Interviewer: The target is a DUF1292 domain-containing protein from unclassified Bacillota.

Target sequence: MDTIVLDDGIEYAIVREDVINGTEYTLFANVNDNSKICFRKTVIEDGEEYYIGLDSDKEFDLVSAHFTKSLLKEIDK

Starting antibody Fv, numbered sequentially along each chain (H: heavy, L: light, target residues unprefixed): VH: QVQLVETGGGLVQPGGSLRLSCEASEITLSNSYLTWVRQAPGKGLEWVSLIDPADRTSLSDSLKGRFTVSRDNSKNTMNLEMNSLRAGDTAVYYCARLWNLLNLGIVVWGQGTTVTVSS VL: AIQLTQSPSSLSASVGDRVTITCQATHDEYSFFNWYQQKPGKAPKLLIYDADHLQTGVPSRFSGSGFGTTFTFTISSLQPEDIATYFCHQLYVRTSIFGPGTKVEIK

Backbone model:
């Protein structure tokens, strides 16, 4: 099980990863309380990868819908 | 067995308030799309409110300012606070869990609780 | 409140007939389009989710299709127990909209 400590100091499990319009997004769940989730996106600055927060509620809505539809495709197949 | 049970319905006078509760068994309500839907006697389904997996809420435009929706993960419940009730709010109120971001599941509807607003 | 466009409002058909109901959605991206069955005095029952996915336990005579803003629900061979009102439903982000319903009866 892959885990990481994010910039809020909390340890999260990596639940799912996907690429949407060329940007990599990761869904995280708090290892101590899976009811607490968050998304991050990967950016590259000076050759280094960083997880940063989503820019807006609209970005969250797009990412949330995409991950839900991706999960549906897995069940359907 | 997975169930949703609504409580808190009843007879209330116009201008009154009620608090409806939707309690889940054998599933958690966290990380889910949750909704309240109502149906007036002899009418179709009307959306009332929704909570998304990130606990963001929305309400039908006509109900904003009078109704509030929330999720209480410690009690595994969703609640609907209804204020300034009118005759037009008379309906059966259903709660439903649609699906979950971490994993899908069976969509579940409760059996409904009846709210009657009458002088 | 705005409702989806749903047609027909009612229909009457014989056992074994193919029945088709159509809805027009308000959005085509980042939305989930669903179909519900409701019998008198009962809670709605989900039949089809995300346009064409059959919910577990739902008979295979029920199907859905569509993309963009036009969605179709089909009962391939109508059965007596299918007498009900059918609603289309669109979940777009945090907004939910239902169609007015189609009442299906047996001749």
């Amino acid at each position: 099980m892959d885990t990481i400590v994010l910039d809020d100091g909390i340890e999260y499990a990596i639940v799912r990863e996907d690429v949407i319009n060329g940007t990599e997004y990761t869904l995280f769940a708090n290892v101590n309380d899976n009811s607490k989730i968050c998304f991050r996106k990967t950016v590259i600055e000076d050759g280094e990868e960083y997880y940063i927060g989503l820019d807006s509620d609209k970005e969250f809505d797009l990412v949330s819908a995409h991950f839900t539809k991706s999960l549906l495709k897995e069940i359907d197949k | 067995q997975v169930q949703l049970v609504e409580t808190g319905g009843g007879l209330v006078q116009p201008g009154g308030s009620l608090r409806l509760s939707c309690e889940a068994s054998e599933i958690t309500l966290s990380n889910s799309y949750l909704t309240w839907v109502r149906q007036a006697p002899g009418k179709g389904l009307e959306w009332v409110s929704l909570i998304d997996p990130a606990d963001r809420t929305s309400l039908s435009d006509s109900l904003k300012g009078r109704f509030t929706v929330s999720r209480d993960n410690s009690k595994n419940t969703m609640n609907l606070e209804m204020n300034s009730l009118r005759a037009g709010d008379t309906a059966v109120y259903y709660c439903a869990r649609l699906w979950n971001l971490l994993n899908l599941g069976i969509v579940v509807w409760g059996q409904g609780t009846t709210v009657t607003v009458s002088s | 409140a705005i409702q989806l466009t749903q047609s027909p409002s009612s229909l009457s058909a014989s056992v074994g007939d193919r029945v088709t109901i159509t809805c027009q959605a308000t959005h085509d991206e980042y939305s989930f389009f669903n179909w519900y069955q409701q019998k008198p005095g009962k809670a709605p029952k989900l039949l089809i989710y995300d346009a064409d996915h059959l919910q577990t336990g739902v008979p295979s005579r029920f199907s859905g299709s569509g993309f963009g803003t036009t969605f179709t629900f089909t009962i391939s061979s109508l059965q007596p127990e299918d007498i009900a009102t059918y609603f289309c439903h669109q979940l777009y982000v945090r907004t939910s909209i239902f169609g007015p319903g189609t009442k299906v009866e047996i001749k």

Designer: All structures and binding outcomes here are computed predictions, and no experiment supports them.

Interviewer: What does H:A54→G do in CDR-H2?

Designer: It is predicted to stabilize the complex and becomes the incumbent. Alanine rests against the target's helical F60, whereas glycine only grazes it. H:L101 gains contact with F67, while H:R56 loses its salt bridge to D61. Removing the methyl may let the loop settle more comfortably.

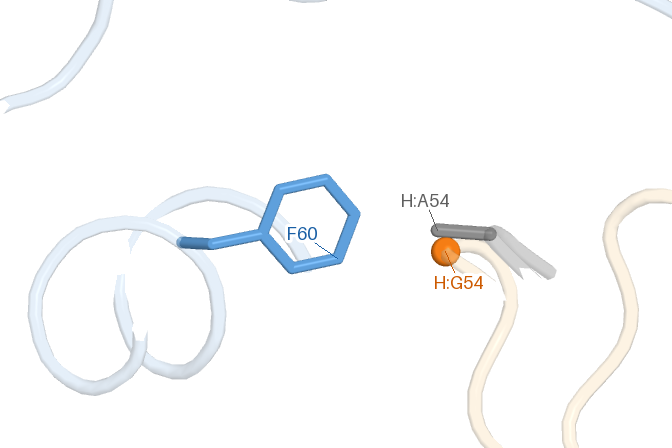
H:A54→G beside F60, with the old side chain gray, the new one orange and target residues blue. Each close-up shows one of several predicted models, with close polar atoms joined by dashes; a bond that most other predictions lack is treated as absent in the text.

Interviewer: What about H:R56→A in the same loop?

Designer: That variant is predicted to bind far worse. Arginine lies against D57 and F60 and forms a salt bridge with D57. With alanine, the antibody cannot be placed reliably, suggesting that the long, positive side chain anchors this acidic patch.

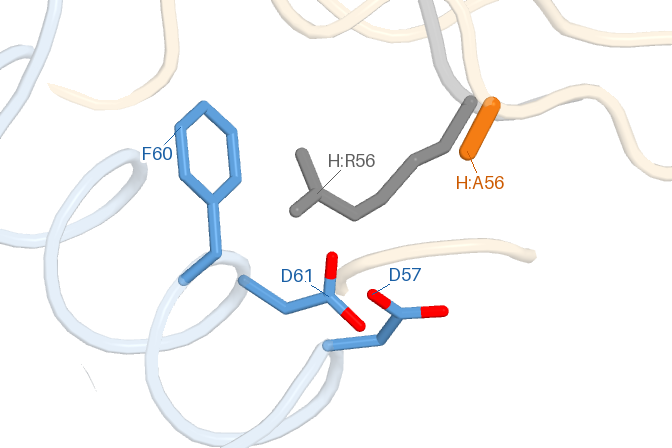
H:R56→A, overlaid on the earlier design's pose, with D57, F60 and D61.

Interviewer: And H:D52→Y?

Designer: Predicted binding is worse. Aspartate sits close to the similarly charged D61, and tyrosine replaces that repulsion with packing. However, H:Y33 loses its hydrogen bond to S64, so the ring may disturb its neighbors.

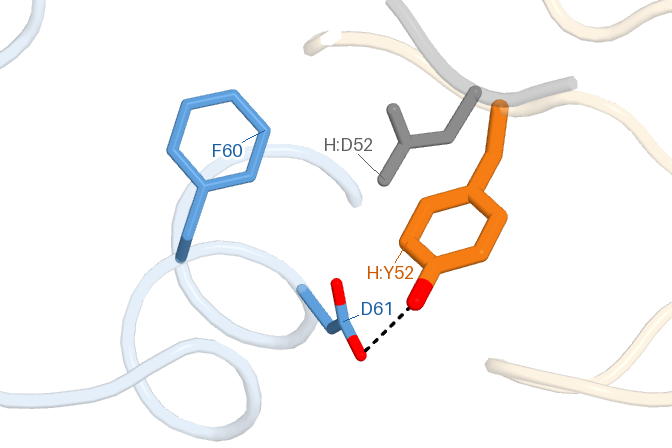
H:D52→Y with F60 and D61.

Interviewer: How does L:F32→Q fare in CDR-L1?

Designer: It is predicted to destabilize the complex severely. Phenylalanine covers A65, T68 and K69 on the target helix, while glutamine leaves the binding arrangement uncertain. A flexible, polar side chain probably cannot replace that hydrophobic surface.

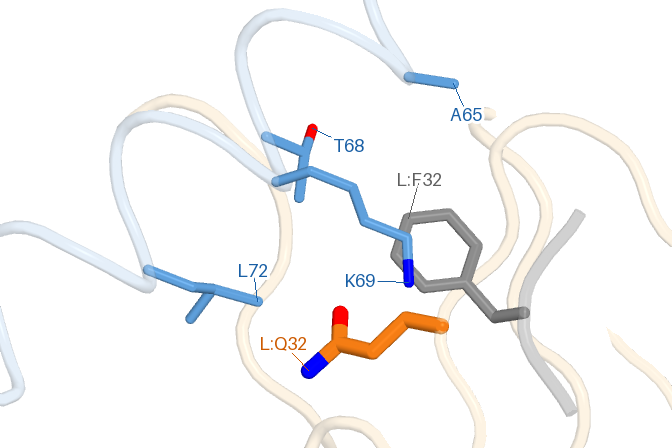
L:F32→Q with A65, T68, K69 and L72.

Interviewer: What happens with H:N103→D in CDR-H3?

Designer: The variant is predicted to bind better and takes over as incumbent. Both residues only brush L71, and H:L104 loses contact with L72, so the contacts do not explain the gain.

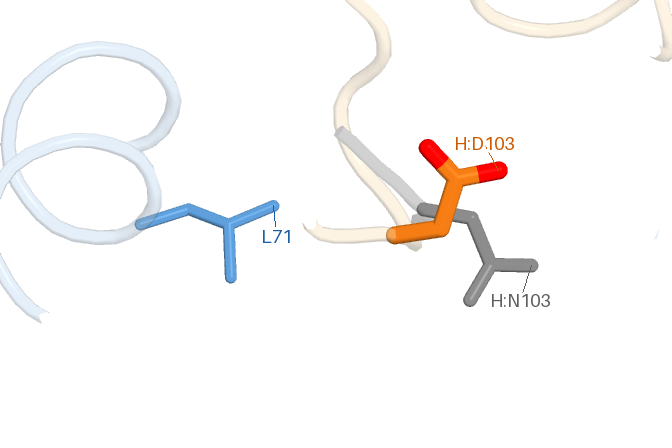
H:N103→D beside L71.

Interviewer: And H:Y33→G in CDR-H1?

Designer: Much worse binding is predicted. Tyrosine hydrogen-bonds to S64 and leans on T68, whereas glycine yields no dependable placement. Losing the side chain probably leaves a gap and may loosen the loop.

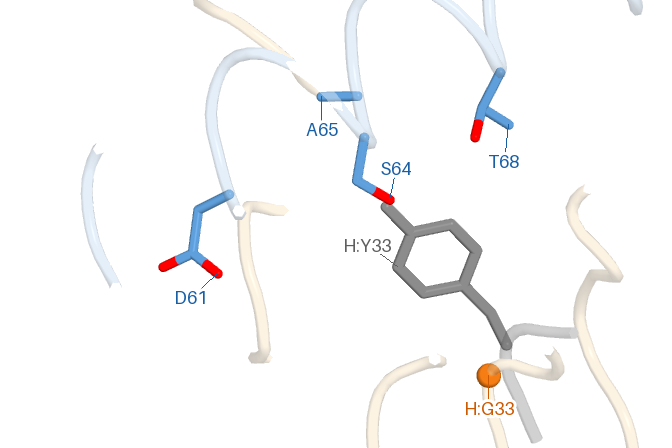
H:Y33→G with D61, S64, A65 and T68.

Interviewer: What does H:D52→N do?

Designer: This change is predicted to stabilize the complex, and it is kept. Asparagine turns the like-charge encounter with D61 into a hydrogen bond. Unlike tyrosine, it removes the charge while preserving size, which may explain the difference. Among other shifts, H:N31 moves its hydrogen bond from the backbone of N34 to that of S35.

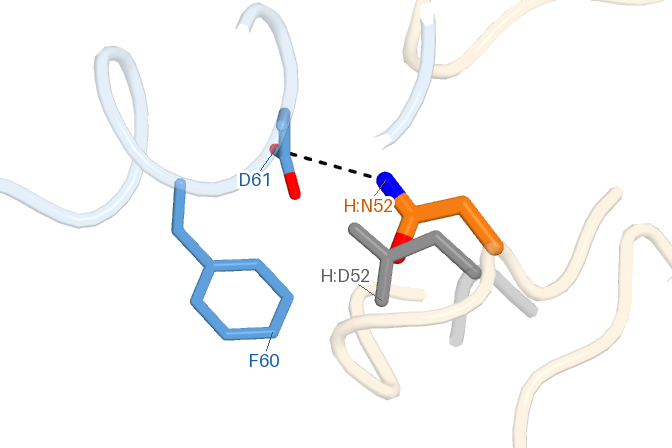
H:D52→N with F60 and D61.

Interviewer: How about its neighbor, H:P53→F?

Designer: It is predicted to bind far worse. Proline scarcely reaches F60 and S64. Phenylalanine presses against both, but the H:R56 salt bridge to D61 disappears and H:W99 shifts from L72 to T68. The ring may displace the binder, or the loop may need proline's rigidity.

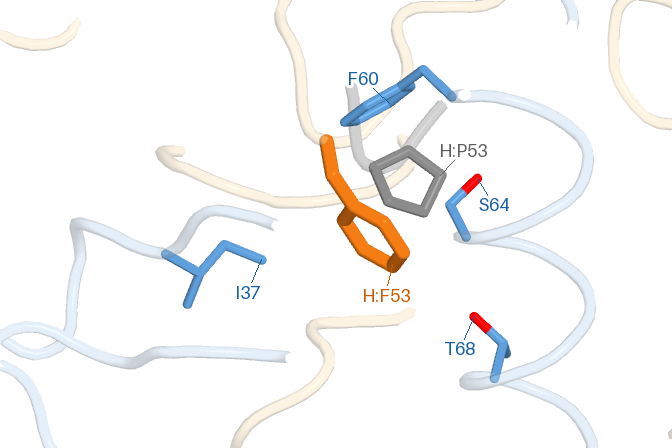
H:P53→F with I37, F60, S64 and T68.

Interviewer: And H:G54→E?

Designer: The prediction is a strongly destabilized complex. Glycine just skims F60 and D61, while glutamate packs against F60. H:R56 loses its bridge to D61, though L:R94 gains one to D57. Added bulk and negative charge probably suit this acidic patch poorly.

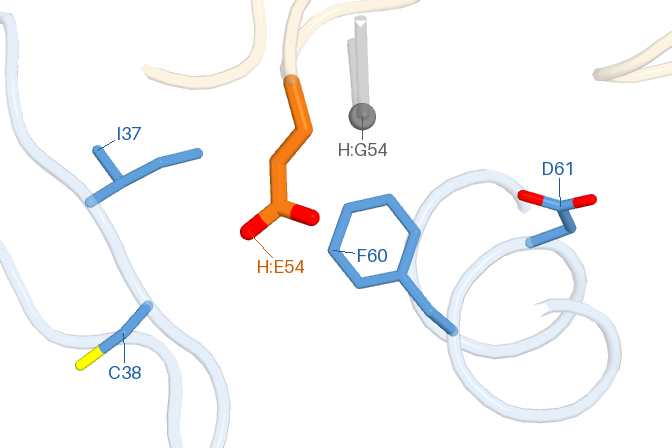
H:G54→E with I37, C38, F60 and D61.

Interviewer: What comes of L:H53→K in CDR-L2?

Designer: Predicted binding is about the same, so the incumbent stays. Lysine keeps histidine's contact with D76 and adds K73, while L:D50 loses its packing against K69. The new charge makes no salt bridge, perhaps explaining the lack of benefit.

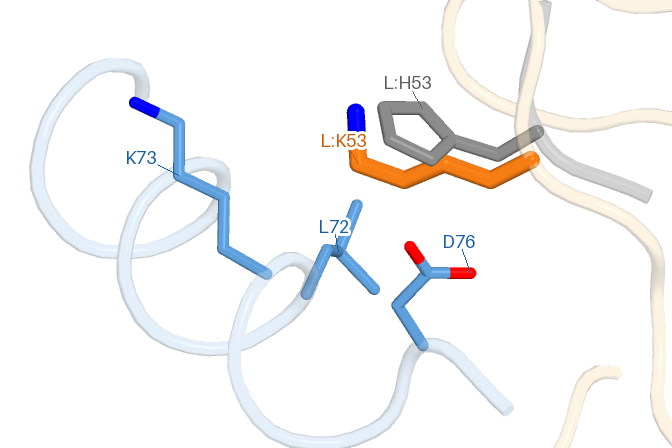
L:H53→K with L72, K73 and D76.

Interviewer: What about H:L104→P in CDR-H3?

Designer: It is predicted to bind better and is carried forward. Leucine touches L71, L72 and I75, and proline retains the first two. H:W99 gains T68 as L:F32 loses L72. Proline may steady the loop while still offering a nonpolar surface to the helix.

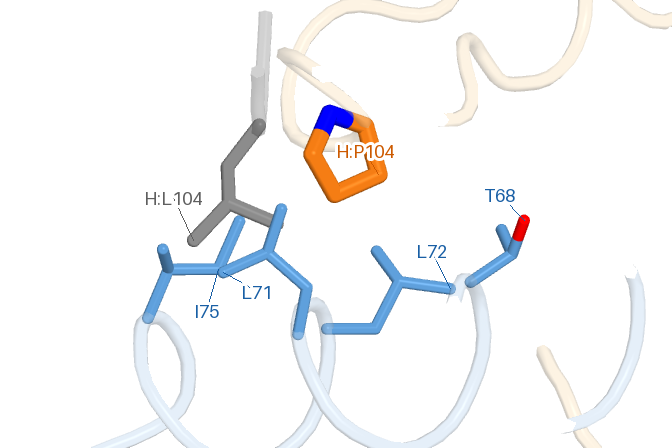
H:L104→P with T68, L71, L72 and I75.

Interviewer: And L:D50→Q in CDR-L2?

Designer: Predicted stability hardly moves, and aspartate stays. Glutamine still lies against K69 but gives up the salt bridge, and H:W99 loses T68. That charge pair apparently contributes little overall.

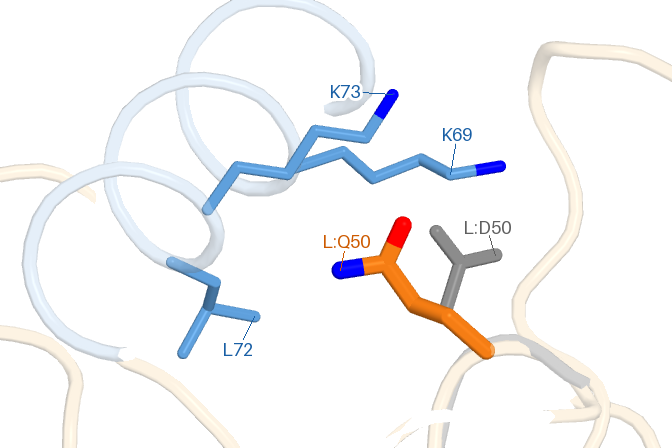
L:D50→Q with K69, L72 and K73.

Interviewer: How does H:G54→S fare?

Designer: It is predicted to destabilize the complex. Serine adds packing against F60 and hydrogen bonds to D61 and S64, while H:R56 loses its D61 bridge. That bridge also vanishes in the favorable change to glycine, so its loss is an incomplete explanation. Glycine beats alanine, glutamate and serine, suggesting tight space or a backbone shape that disfavors side chains.

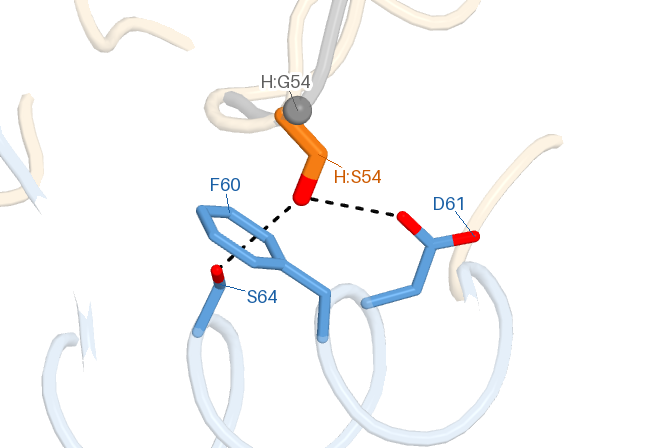
H:G54→S with F60, D61 and S64.

Interviewer: What does H:L101→Y do in CDR-H3?

Designer: Binding is predicted to be much worse. Leucine nestles among L27, I37 and F39 on the strands and S64 and F67 on the helix. Tyrosine keeps L27 and I37 but trades the rest for T68. This largely hydrophobic pocket probably accommodates a bigger, hydroxyl-bearing ring poorly.

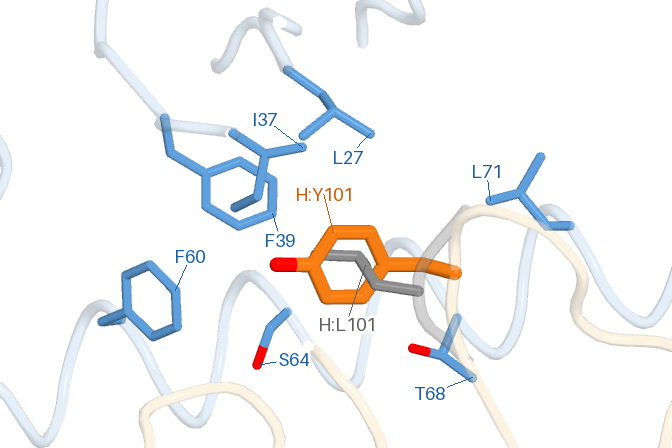
H:L101→Y with L27, I37, F39, F60, S64, T68 and L71.

Interviewer: And L:F32→L?

Designer: It is predicted to bind about equally well, leaving the incumbent in place. Leucine keeps K69 and exchanges A65 and T68 for L72, with mixed gains and losses elsewhere. Set beside glutamine, this suggests that hydrophobicity matters more here than aromaticity.

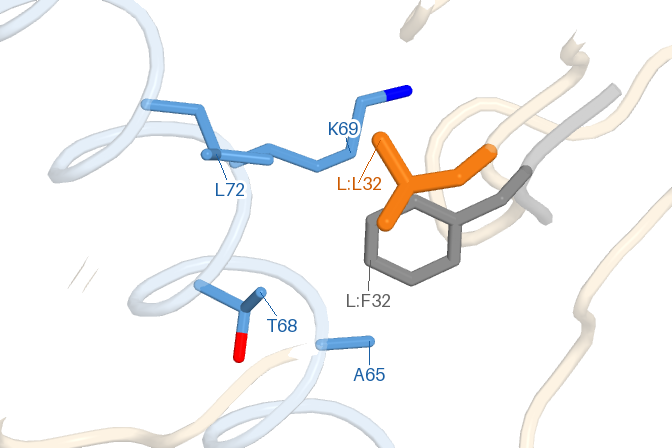
L:F32→L with A65, T68, K69 and L72.

Interviewer: What about L:T95→S in CDR-L3?

Designer: A more stable complex is predicted, making this the incumbent. Neither residue holds a consistent contact with the target, but L:F32 gains L72 and L:V93 gains L62. The benefit is presumably indirect, perhaps through loop positioning.

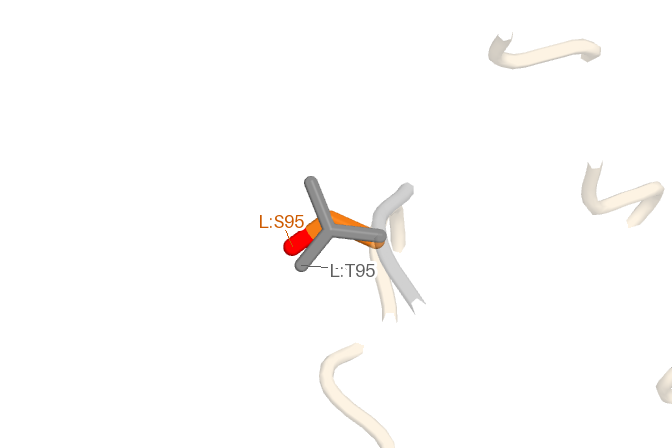
L:T95→S, with no target residue near enough to draw.

Interviewer: How does the framework change L:Y49→H fare?

Designer: Predicted binding is essentially unchanged, and tyrosine remains. It rests on L72, which histidine hardly reaches, so that contact seems dispensable.

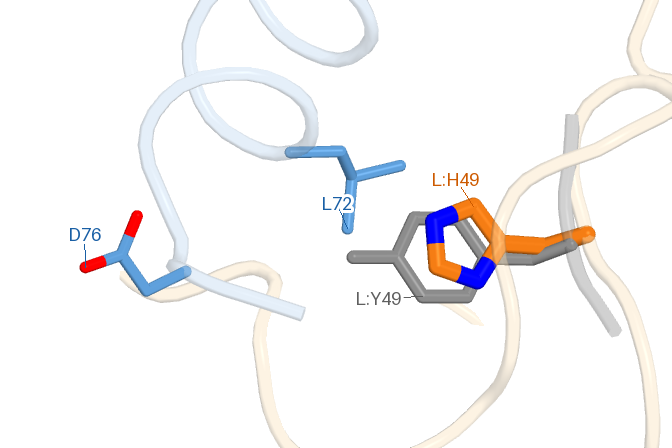
L:Y49→H with L72 and D76.

Interviewer: And L:V93→M in CDR-L3?

Designer: That variant is predicted to bind worse. Methionine preserves valine's contacts with D61 and L62 and also reaches K58, so the contacts offer no clear reason for the decline.

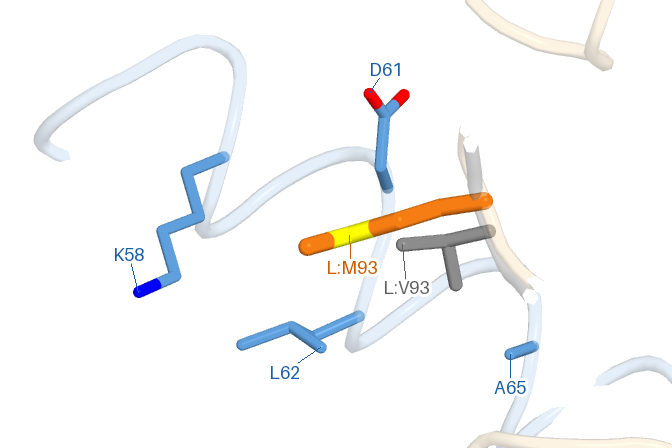
L:V93→M with K58, D61, L62 and A65.

Interviewer: Which design is best overall?

Designer: The incumbent carrying H:D52→N, H:A54→G, H:N103→D, H:L104→P and L:T95→S. It is predicted to bind far better than the start, with a confidently modelled interface.

Its sequence: VH: QVQLVETGGGLVQPGGSLRLSCEASEITLSNSYLTWVRQAPGKGLEWVSLINPGDRTSLSDSLKGRFTVSRDNSKNTMNLEMNSLRAGDTAVYYCARLWNLLDPGIVVWGQGTTVTVSS VL: AIQLTQSPSSLSASVGDRVTITCQATHDEYSFFNWYQQKPGKAPKLLIYDADHLQTGVPSRFSGSGFGTTFTFTISSLQPEDIATYFCHQLYVRSSIFGPGTKVEIK

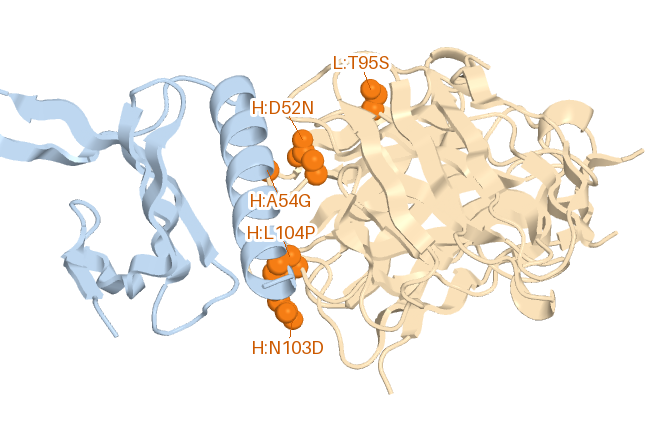
The final complex, with the target pale blue, the binder pale orange and side chains that differ from the start as orange spheres.

Interviewer: What does this target want from a binder?

Designer: The predictions favor well-fitted hydrophobic side chains: leucine at H:101 between the strands and helix, phenylalanine or leucine at L:32 beside K69, and proline at H:104 against L71 and L72. They also favor retaining H:Y33 near T68. H:W99 and H:L102 add packing, though no variant probes them.

At the acidic D57 and D61 patch, they favor positive H:R56 and a compact, neutral hydrogen-bond partner in H:N52, followed by H:P53 and H:G54. H:D103 and L:S95 help for less evident reasons, while L:49, L:50 and L:53 tolerate the alternatives tried.

They argue against negative charge near D61, extra bulk at H:52 through H:54 or H:101, methionine at L:93, a polar replacement at L:32, and stripping the side chains from H:Y33 or H:R56. Additional contacts alone do not ensure better predicted binding.